The target was the HPr family phosphocarrier protein from a Deltaproteobacteria bacterium.

Target sequence: MADESNLRAQLTLKNKQGLHARAAAVFVRALAGLKAEVSVTWQDRVVNGRSMLDLMTLGAPYGSVLEIQINGADADAALAALSKVAEDRFYEE

Starting nanobody: QVQLQESGGGLVQAGGSLRLSCAASGSTYSILAMGWYRQAPGKEREFVAGILRDGDTFYADSVKGRFTISRDNDTVYLQMNSLKPEDTAVYYCAAVARRRGVSSRPITYWGQGTQVTVSS

Predicted complex (target, then binder):
């Protein structure tokens, strides 16, 4: 009960390749060790944010705005981690 | 286009093991990642395991420690140990691929599915 947090946010893909294999891996690894469920919505598709293949199946290109829903004890940390990775263009162009 | 041929499904007792394989073919595409999904009756298809071209692996929490994904070129394997009735589902191979020599969005290809049934 007390450790439950529910956050909703938007994340813009600023890397030129969008949510391809490497970016999806970086996304998933940013959540490593954090106790949070992450859902990602784009174009009416909702996928599991801890699954790199699910993220890749969105096909979200450069400039896409992802709807992120985060639930769990570490939701604030998860949002911060994902925001940082997105600001850093998933460590690529 | 990429064609995916799955094999290895079947009926097994709880606690048993199965090994799934999926061979991808397609001369004009570059396979970027491969993996497995499953779908139980009345449920949505869910991610099970994935492997990138460079060998990095990813697993759903429900299968960590019991399932191992591996790859040999364009063939992916899923070793399933300590199977539970809850693992009963149709297992689908998936491949994320891009057409060679063209800057295009990757396309996801799916196999036809192979049934895994775990009896108690």
């Amino acid at each position: 009960m007390a450790d439950e947090s529910n956050l909703r946010a938007q994340l813009t893909l600023k890397n030129k390749q969008g949510l391809h294999a490497r970016a999806a891996a970086v996304f998933v690894r940013a959540l490593a060790g954090l106790k949070a469920e992450v859902s990602v919505t784009w174009q009416d598709r909702v996928v599991n944010g801890r699954s790199m293949l699910d993220l890749m199946t969105l096909g979200a290109p450069y400039g896409s705005v992802l709807e992120i829903q985060i639930n769990g004890a570490d939701a604030d940390a998860a949002l911060a981690a994902l925001s940082k990775v997105a600001e850093d263009r998933f460590y690529e162009e | 286009q990429v064609q995916l041929q799955e094999s290895g499904g079947g009926l097994v007792q709880a606690g048993g093991s199965l090994r799934l394989s999926c061979a991808a073919s397609g001369s004009t595409y570059s396979i970027l990642a491969m993996g497995w999904y499953r779908q139980a009756p009345g449920k949505e298809r869910e991610f099970v395991a994935g492997i990138l071209r460079d060998g990095d692996t990813f697993y759903a929490d429900s299968v960590k420690g019991r399932f191992t994904i591996s790859r040999d070129n364009d063939t992916v394997y899923l070793q399933m140990n300590s199977l539970k009735p809850e693992d009963t589902a149709v297992y689908y191979c998936a491949a994320v691929a891009r057409r060679r020599g063209v800057s295009s969005r990757p396309i996801t290809y799916w196999g036809q599915g192979t049934q895994v049934t775990v009896s108690s």

The structures described here, and the effects on binding, were all computed from structure-based predictions; none was measured.

The first mutation was V to M at position 96, in CDR3 (residues are numbered sequentially along each chain). Summed up in a word, its predicted effect was: worse. In the starting design, the binder's V96 lay against the target's L53 and M56, two apolar side chains. With methionine there, the model gave no binding arrangement reliable enough to read contacts from. The longer side chain may have fitted this spot less well than the compact valine. The starting design therefore remained the working design.

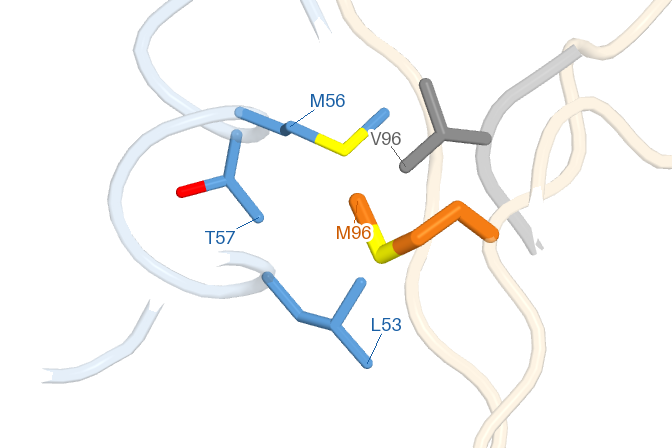
Close-up of V to M at position 96, with the old side chain in gray, the new one in orange and the target's L53, M56 and T57 in blue. Dashes in these pictures mark polar contacts in a single prediction; the text counts only contacts that most of the models share.

Next came G to W at position 35, in CDR1. The binder bearing this mutation was predicted to stick to the target worse than the working design. G35 had made only slight contact with the target's L53, and no trustworthy placement was obtained for the tryptophan. Glycine has no side chain beyond a hydrogen, so a likely explanation is that the large aromatic ring crowded a place with little room. The working design was unchanged.

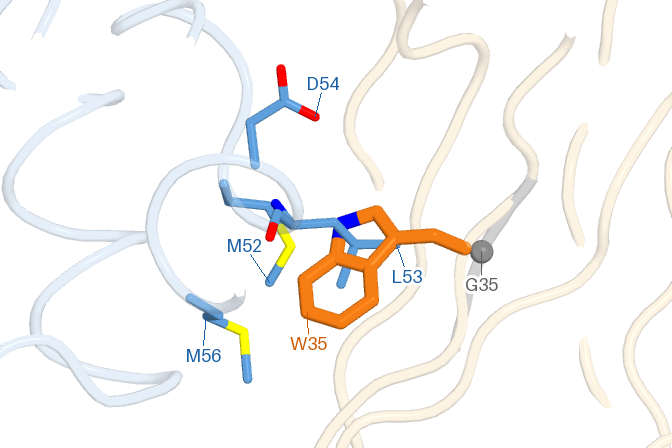
Close-up of G to W at position 35, the variant laid onto the earlier design's pose, with the target's M52, L53, D54 and M56.

Two mutations were then made together: G to P at position 35 in CDR1, and F to L at position 58 in CDR2. The pair was predicted to weaken binding to the target. Before the change, G35 grazed the target's L53, while F58 made a broad contact with A25, V28, R29 and M52 of the target. The predicted complex was too uncertain to show what either replacement did. Leucine is smaller than phenylalanine and not aromatic, so some contact may have been lost, but the design did not separate that from the effect of proline. Neither mutation was kept.

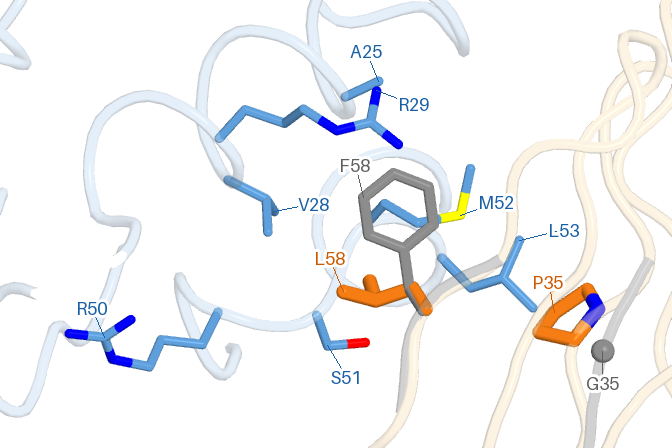
Close-up of G to P at position 35 and F to L at position 58, the variant laid onto the earlier design's pose, with the target's A25, V28, R29, R50, S51, M52 and L53.

R to K at position 105, in CDR3, followed. In a word, the prediction was: neutral. The binder's R105 had made marginal contact with the target's G59; K105 made similarly light contacts with W42, Q43, L58 and G59. Elsewhere, the binder's D56 no longer lay against the target's R29, although their salt bridge was not lost. Both arginine and lysine are positively charged, which may be why the exchange mattered little. Arginine stayed in the working design.

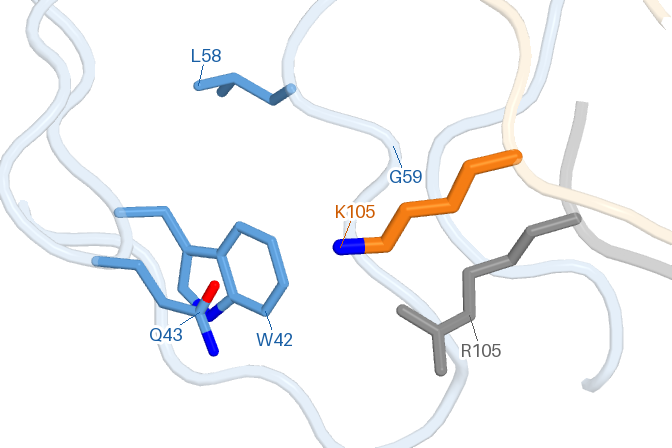
Close-up of R to K at position 105, with the target's W42, Q43, L58 and G59.

The next design combined V to Y at position 96 with T to I at position 108, both in CDR3. It was predicted to stick to the target worse than the working design. V96 had rested on the target's L53 and M56, whereas T108 only brushed T57. No dependable arrangement emerged for the new pair. Tyrosine is much larger than valine and carries a polar hydroxyl, so it may have suited the apolar contact poorly; the share due to I108 could not be told. Both original residues were retained.

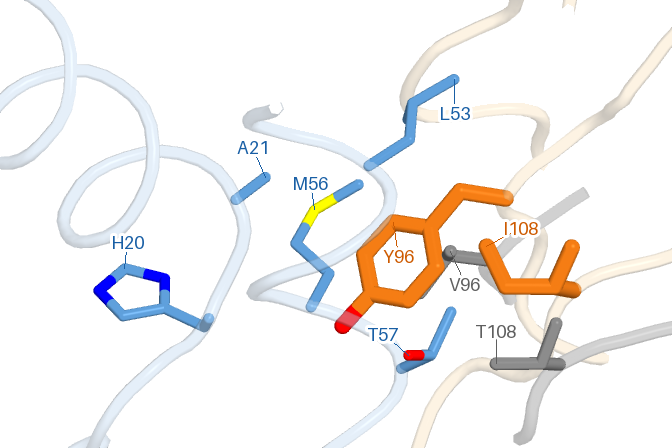
Close-up of V to Y at position 96 and T to I at position 108, with the target's H20, A21, L53, M56 and T57.

L to F at position 32, in CDR1, and L to F at position 52, in CDR2, were introduced together, and the prediction was weaker binding to the target. The two leucines had covered neighboring methionines on the target: L32 sat on M56, and L52 on M52. Both replacements kept the apolar character but added a bulky ring, and the model could not settle on a credible interface. Size is thus a more likely culprit than polarity, though which phenylalanine was responsible remained open. The working design kept both leucines.

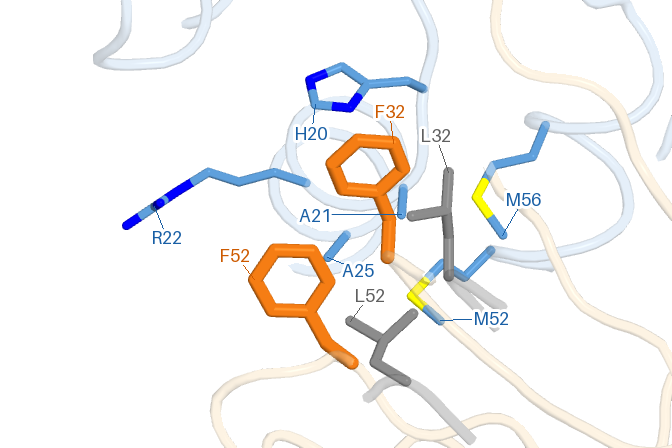
Close-up of L to F at positions 32 and 52, with the target's H20, A21, R22, A25, M52 and M56.

A to D at position 33, in CDR1, was then paired with R to N at position 105, in CDR3. In a word, the predicted result was: worse. A33 had been in contact with the target's M56, and R105 had skimmed G59. The contacts of the new residues could not be read with any confidence. One plausible reason is that D33 put a negative charge against an apolar methionine, but the simultaneous loss of the positive charge at position 105 prevented a firm assignment. The pair was not carried forward.

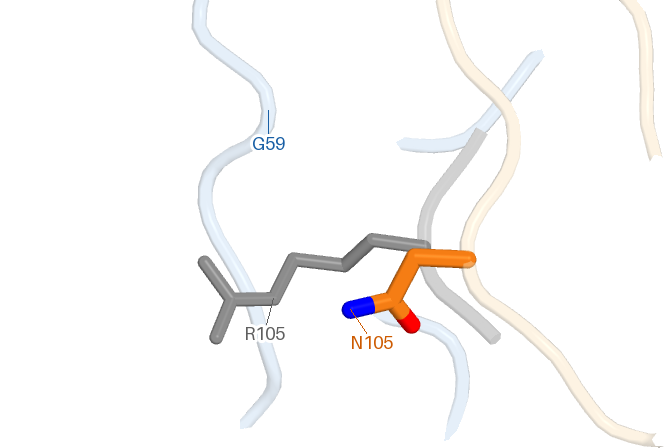
Close-up of R to N at position 105, the variant laid onto the earlier design's pose, with the target's G59.

The following design joined two CDR2 mutations, G to K at position 50 and D to E at position 56. It was predicted to stick to the target worse than the working design. G50 had only a slight contact with the target's L53, while D56 formed a salt bridge with the target's R29. The variant yielded no interface that could be trusted. Because glutamate keeps the negative charge of aspartate, the long, charged lysine is the likelier source of trouble, though this design alone could not prove it. The working design was left as it was.

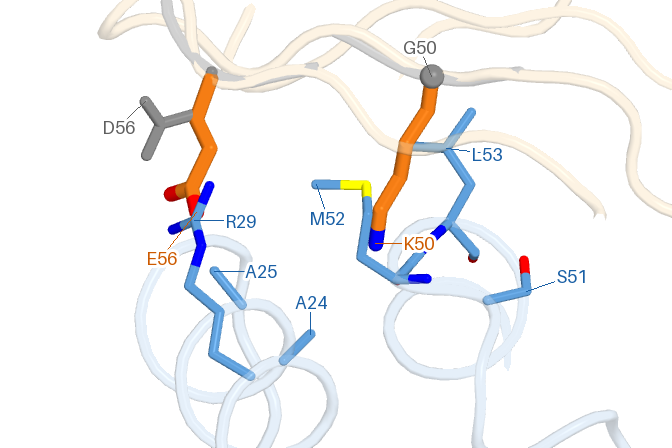
Close-up of G to K at position 50 and D to E at position 56, the variant laid onto the earlier design's pose, with the target's A24, A25, R29, S51, M52 and L53.

Two more CDR2 mutations were made together: L to T at position 52 and F to E at position 58. The pair was predicted to strengthen binding to the target by a large margin. T52 kept the contact with the target's M52 and added A21. E58 kept A25, R29 and M52, gave up V28, and formed a salt bridge with R29. The binder's D61, in the framework, gained a salt bridge with the target's R50 and a hydrogen bond to the backbone of G33, and V96 now also touched T57. In exchange, D56 lost its contacts with R29. The added charge pairing may have helped, but the two mutations were not tested apart. Both were carried forward in a new working design.

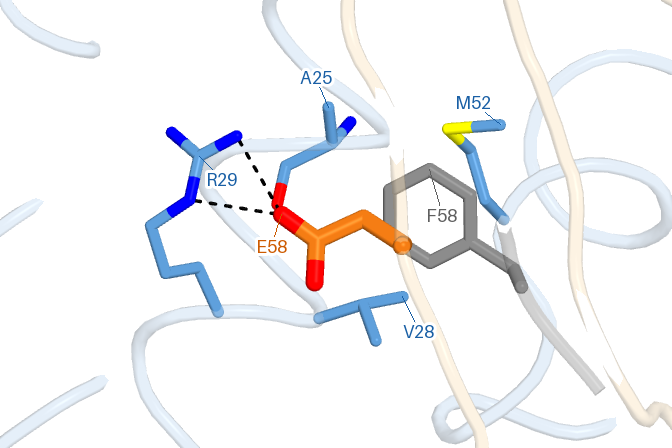
Close-up of F to E at position 58, with the target's A25, V28, R29 and M52.

On this background, D to E at position 56, in CDR2, was tried alone. In a word, the prediction was: neutral. In the working design, D56 formed a salt bridge with the target's R22; E56 formed one with R29 instead. The framework residue Y37 also lost its hydrogen bond to the backbone of the target's D54. One charge pair had replaced another, which may explain the even result. Aspartate was retained.

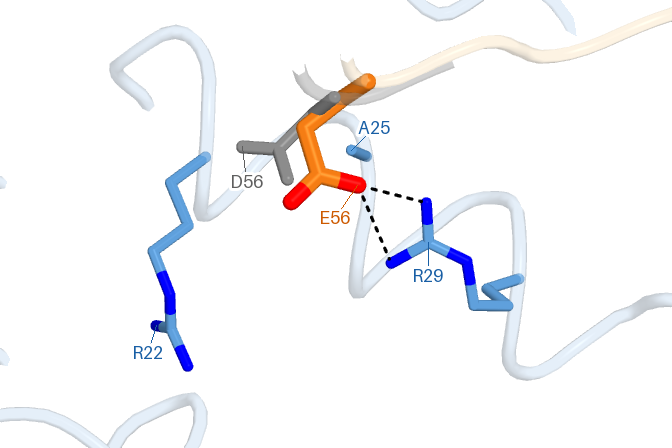
Close-up of D to E at position 56, with the target's R22, A25 and R29.

T to L at position 108, in CDR3, came next. The binder bearing it was predicted to stick to the target better than the working design. T108 had made only fleeting contact with the target's T57, but L108 settled against L53. V96 lost its contact with T57 while keeping its place on L53 and M56. The gain probably reflects a larger, fully apolar side chain meeting an apolar partner. L108 was carried forward.

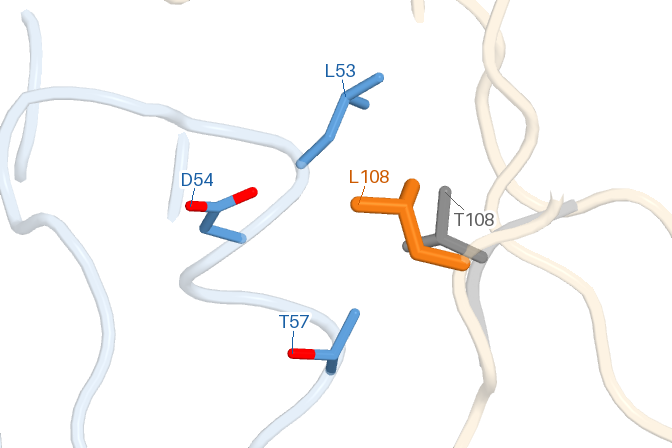
Close-up of T to L at position 108, with the target's L53, D54 and T57.

G to M at position 35, in CDR1, was then combined with E to D at position 58, in CDR2. The pair was predicted to weaken binding to the target greatly. G35 had lightly touched the target's L53, and E58 had contacted A25, R29 and M52 while pairing its charge with R29. No reliable picture of the altered interface was obtained. Methionine may have been too large for the glycine position, but the shorter acidic side chain at position 58 could also have contributed. Neither mutation was adopted.

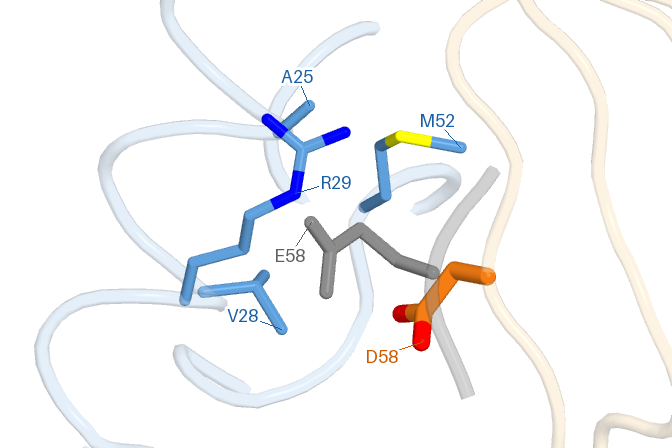
Close-up of E to D at position 58, with the target's A25, V28, R29 and M52.

M to Q at position 34, in CDR1, was predicted to be, in a word, neutral. M34 had only a faint contact with the target's L53, and Q34 had the same. With so little contact at stake, the change from an apolar to a polar side chain probably had little to act on. Methionine stayed in place.

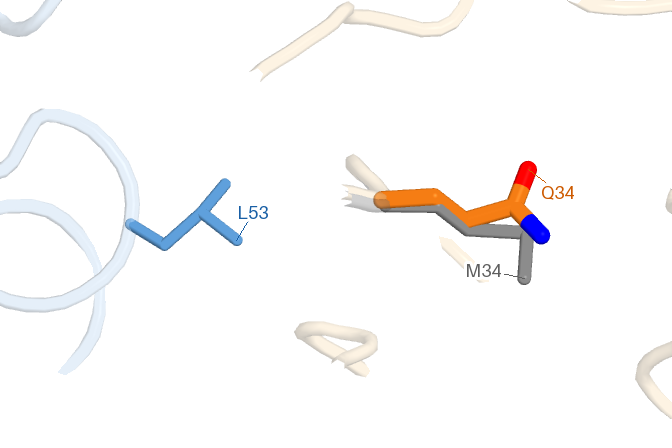
Close-up of M to Q at position 34, with the target's L53.

The next mutation was V to R at position 96, in CDR3. The binder bearing it was predicted to stick to the target far worse than the working design. V96 had covered the target's L53 and M56; R96 instead lay against D54 and formed a salt bridge with it, in a complex whose overall pose had changed. A new charge pair evidently did not guarantee a better prediction. The likely cost was the loss of a compact apolar residue from an apolar contact. V96 was kept.

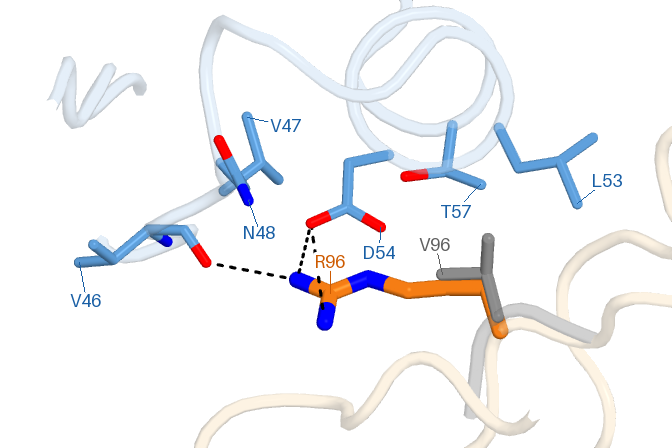
Close-up of V to R at position 96, the old binder laid onto the new pose, with the target's V46, V47, N48, L53, D54 and T57.

L to E at position 32, in CDR1, and E to L at position 58, in CDR2, were made together, and were predicted to leave binding to the target as it was. L32 had rested on the target's M56, whereas E32 only grazed A21 and M56. At position 58, the salt bridge with R29 disappeared, but L58 contacted V28, R29 and M52, and the binder's D56 took up a salt bridge with R29. A loss at one position may have offset a gain at the other, although the design could not show this. The working design was not changed.

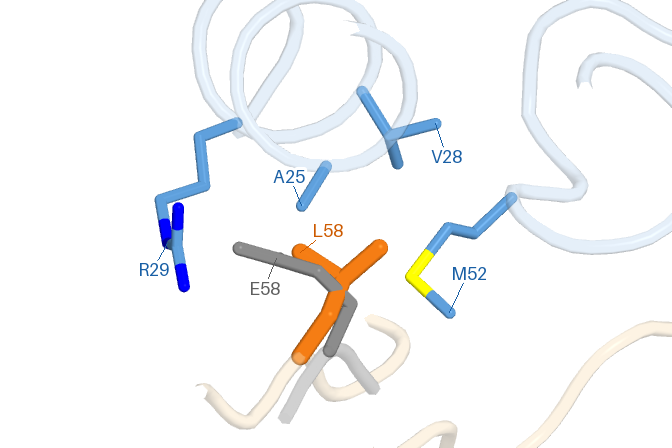
Close-up of E to L at position 58, with the target's A25, V28, R29 and M52.

E to Y at position 58, in CDR2, was next tested on its own. In a word, the prediction was: worse. E58 had contacted the target's A25, R29 and M52 and formed a salt bridge with R29. Y58 lay against V28 and R29, and its side chain formed a hydrogen bond to the backbone of V28, but contact with A25 and M52 was gone. F47, in the framework, gained a contact with L53. The large ring may have been too big to keep the earlier contacts. Glutamate remained.

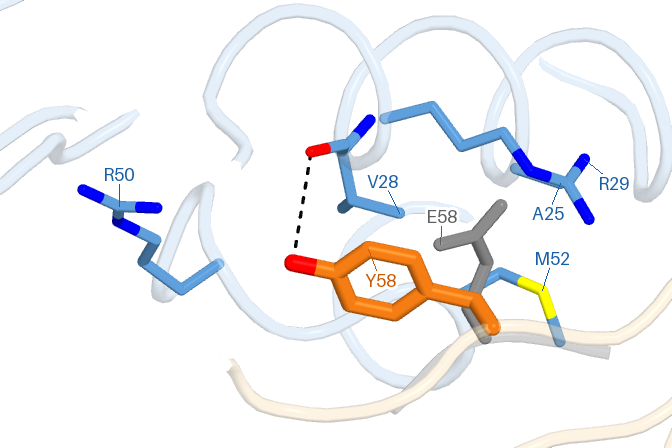
Close-up of E to Y at position 58, with the target's A25, V28, R29, R50 and M52.

The same position was then changed from E to T. The binder bearing E to T at position 58 was predicted to stick to the target better than the working design. T58 gave up the salt bridge with the target's R29 and contacted A25, V28 and M52. A small, uncharged side chain probably suited these mostly apolar neighbors better than a charged one, even at the price of an ion pair. T58 replaced E58 in the working design.

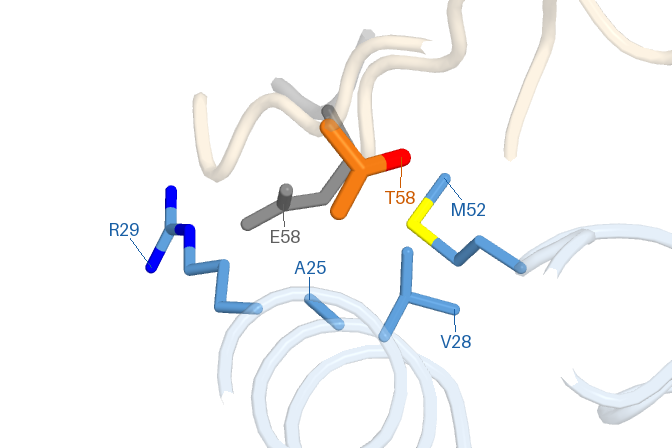
Close-up of E to T at position 58, with the target's A25, V28, R29 and M52.

I to M at position 51, in CDR2, was predicted to leave binding to the target as it was. Both I51 and M51 made only a slight contact with the target's M52. Since both side chains are apolar and sat at the margin of the interface, little change would be expected. Isoleucine was retained.

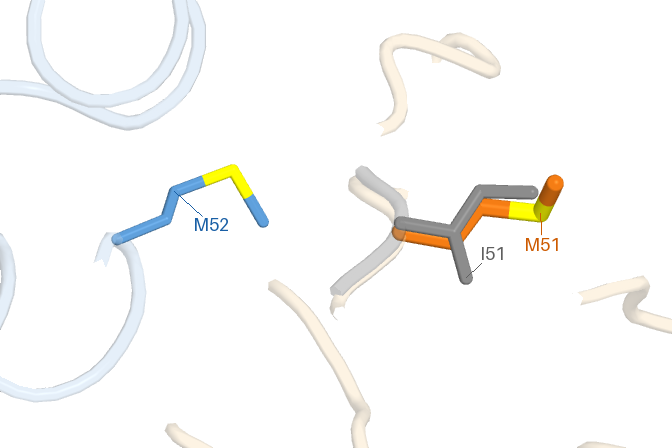
Close-up of I to M at position 51, with the target's M52.

The best design overall was therefore the one carrying T52, T58 and L108, predicted to bind far better than the starting design and modelled with a confident interface.

Final nanobody: QVQLQESGGGLVQAGGSLRLSCAASGSTYSILAMGWYRQAPGKEREFVAGITRDGDTTYADSVKGRFTISRDNDTVYLQMNSLKPEDTAVYYCAAVARRRGVSSRPILYWGQGTQVTVSS

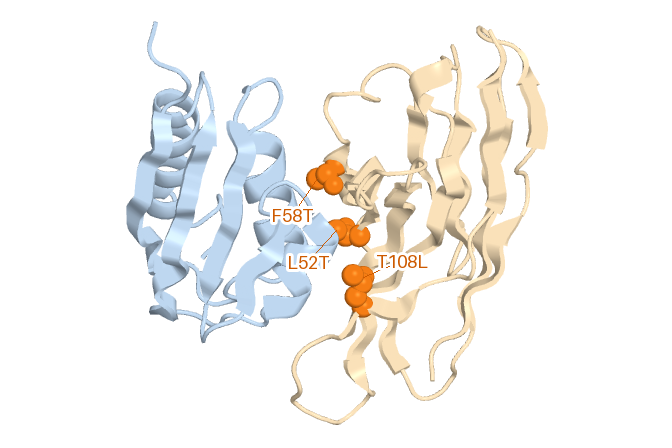
The whole final complex, with the target in pale blue, the binder in pale orange and the side chains that differ from the start as orange spheres.

Taken together, the predictions favored a binder that covered the target's apolar surface with compact side chains and placed a few charges at its edges. V96, on the target's L53 and M56, was the clearest case: methionine and arginine each did worse alone, and tyrosine did worse in a pair. Leucine at position 108 added to the cover over L53. Position 35 called for glycine, since tryptophan alone was unfavorable and proline and methionine fared badly in pairs. A33 also belonged to the apolar contact, though the case against aspartate there rested on a paired design.

In CDR2, threonine at position 58 was favored beside A25, V28 and M52. Glutamate there was workable, but tyrosine was worse, and the results for leucine and aspartate were clouded by their partners. Threonine at position 52, touching A21 and M52, belonged to a pair with a large predicted gain, so its own share is unknown. L32 sat on M56, but its replacements were tested only in pairs, leaving its exact requirements open.

Charge was favored where the target offered an opposite partner. An acidic residue at position 56 suited the arginines R22 and R29, with aspartate and glutamate about equal when compared directly, and D61 paired with R50. R105 could be exchanged for lysine without a predicted penalty; in the final model it formed a hydrogen bond to the backbone of T57, despite lying near the like-charged R45. Positions 34 and 51, at the margin, tolerated the single changes tried. The main things to avoid were bulk at position 35, large or charged replacements for V96, and the assumption that a new salt bridge would make up for lost apolar contact.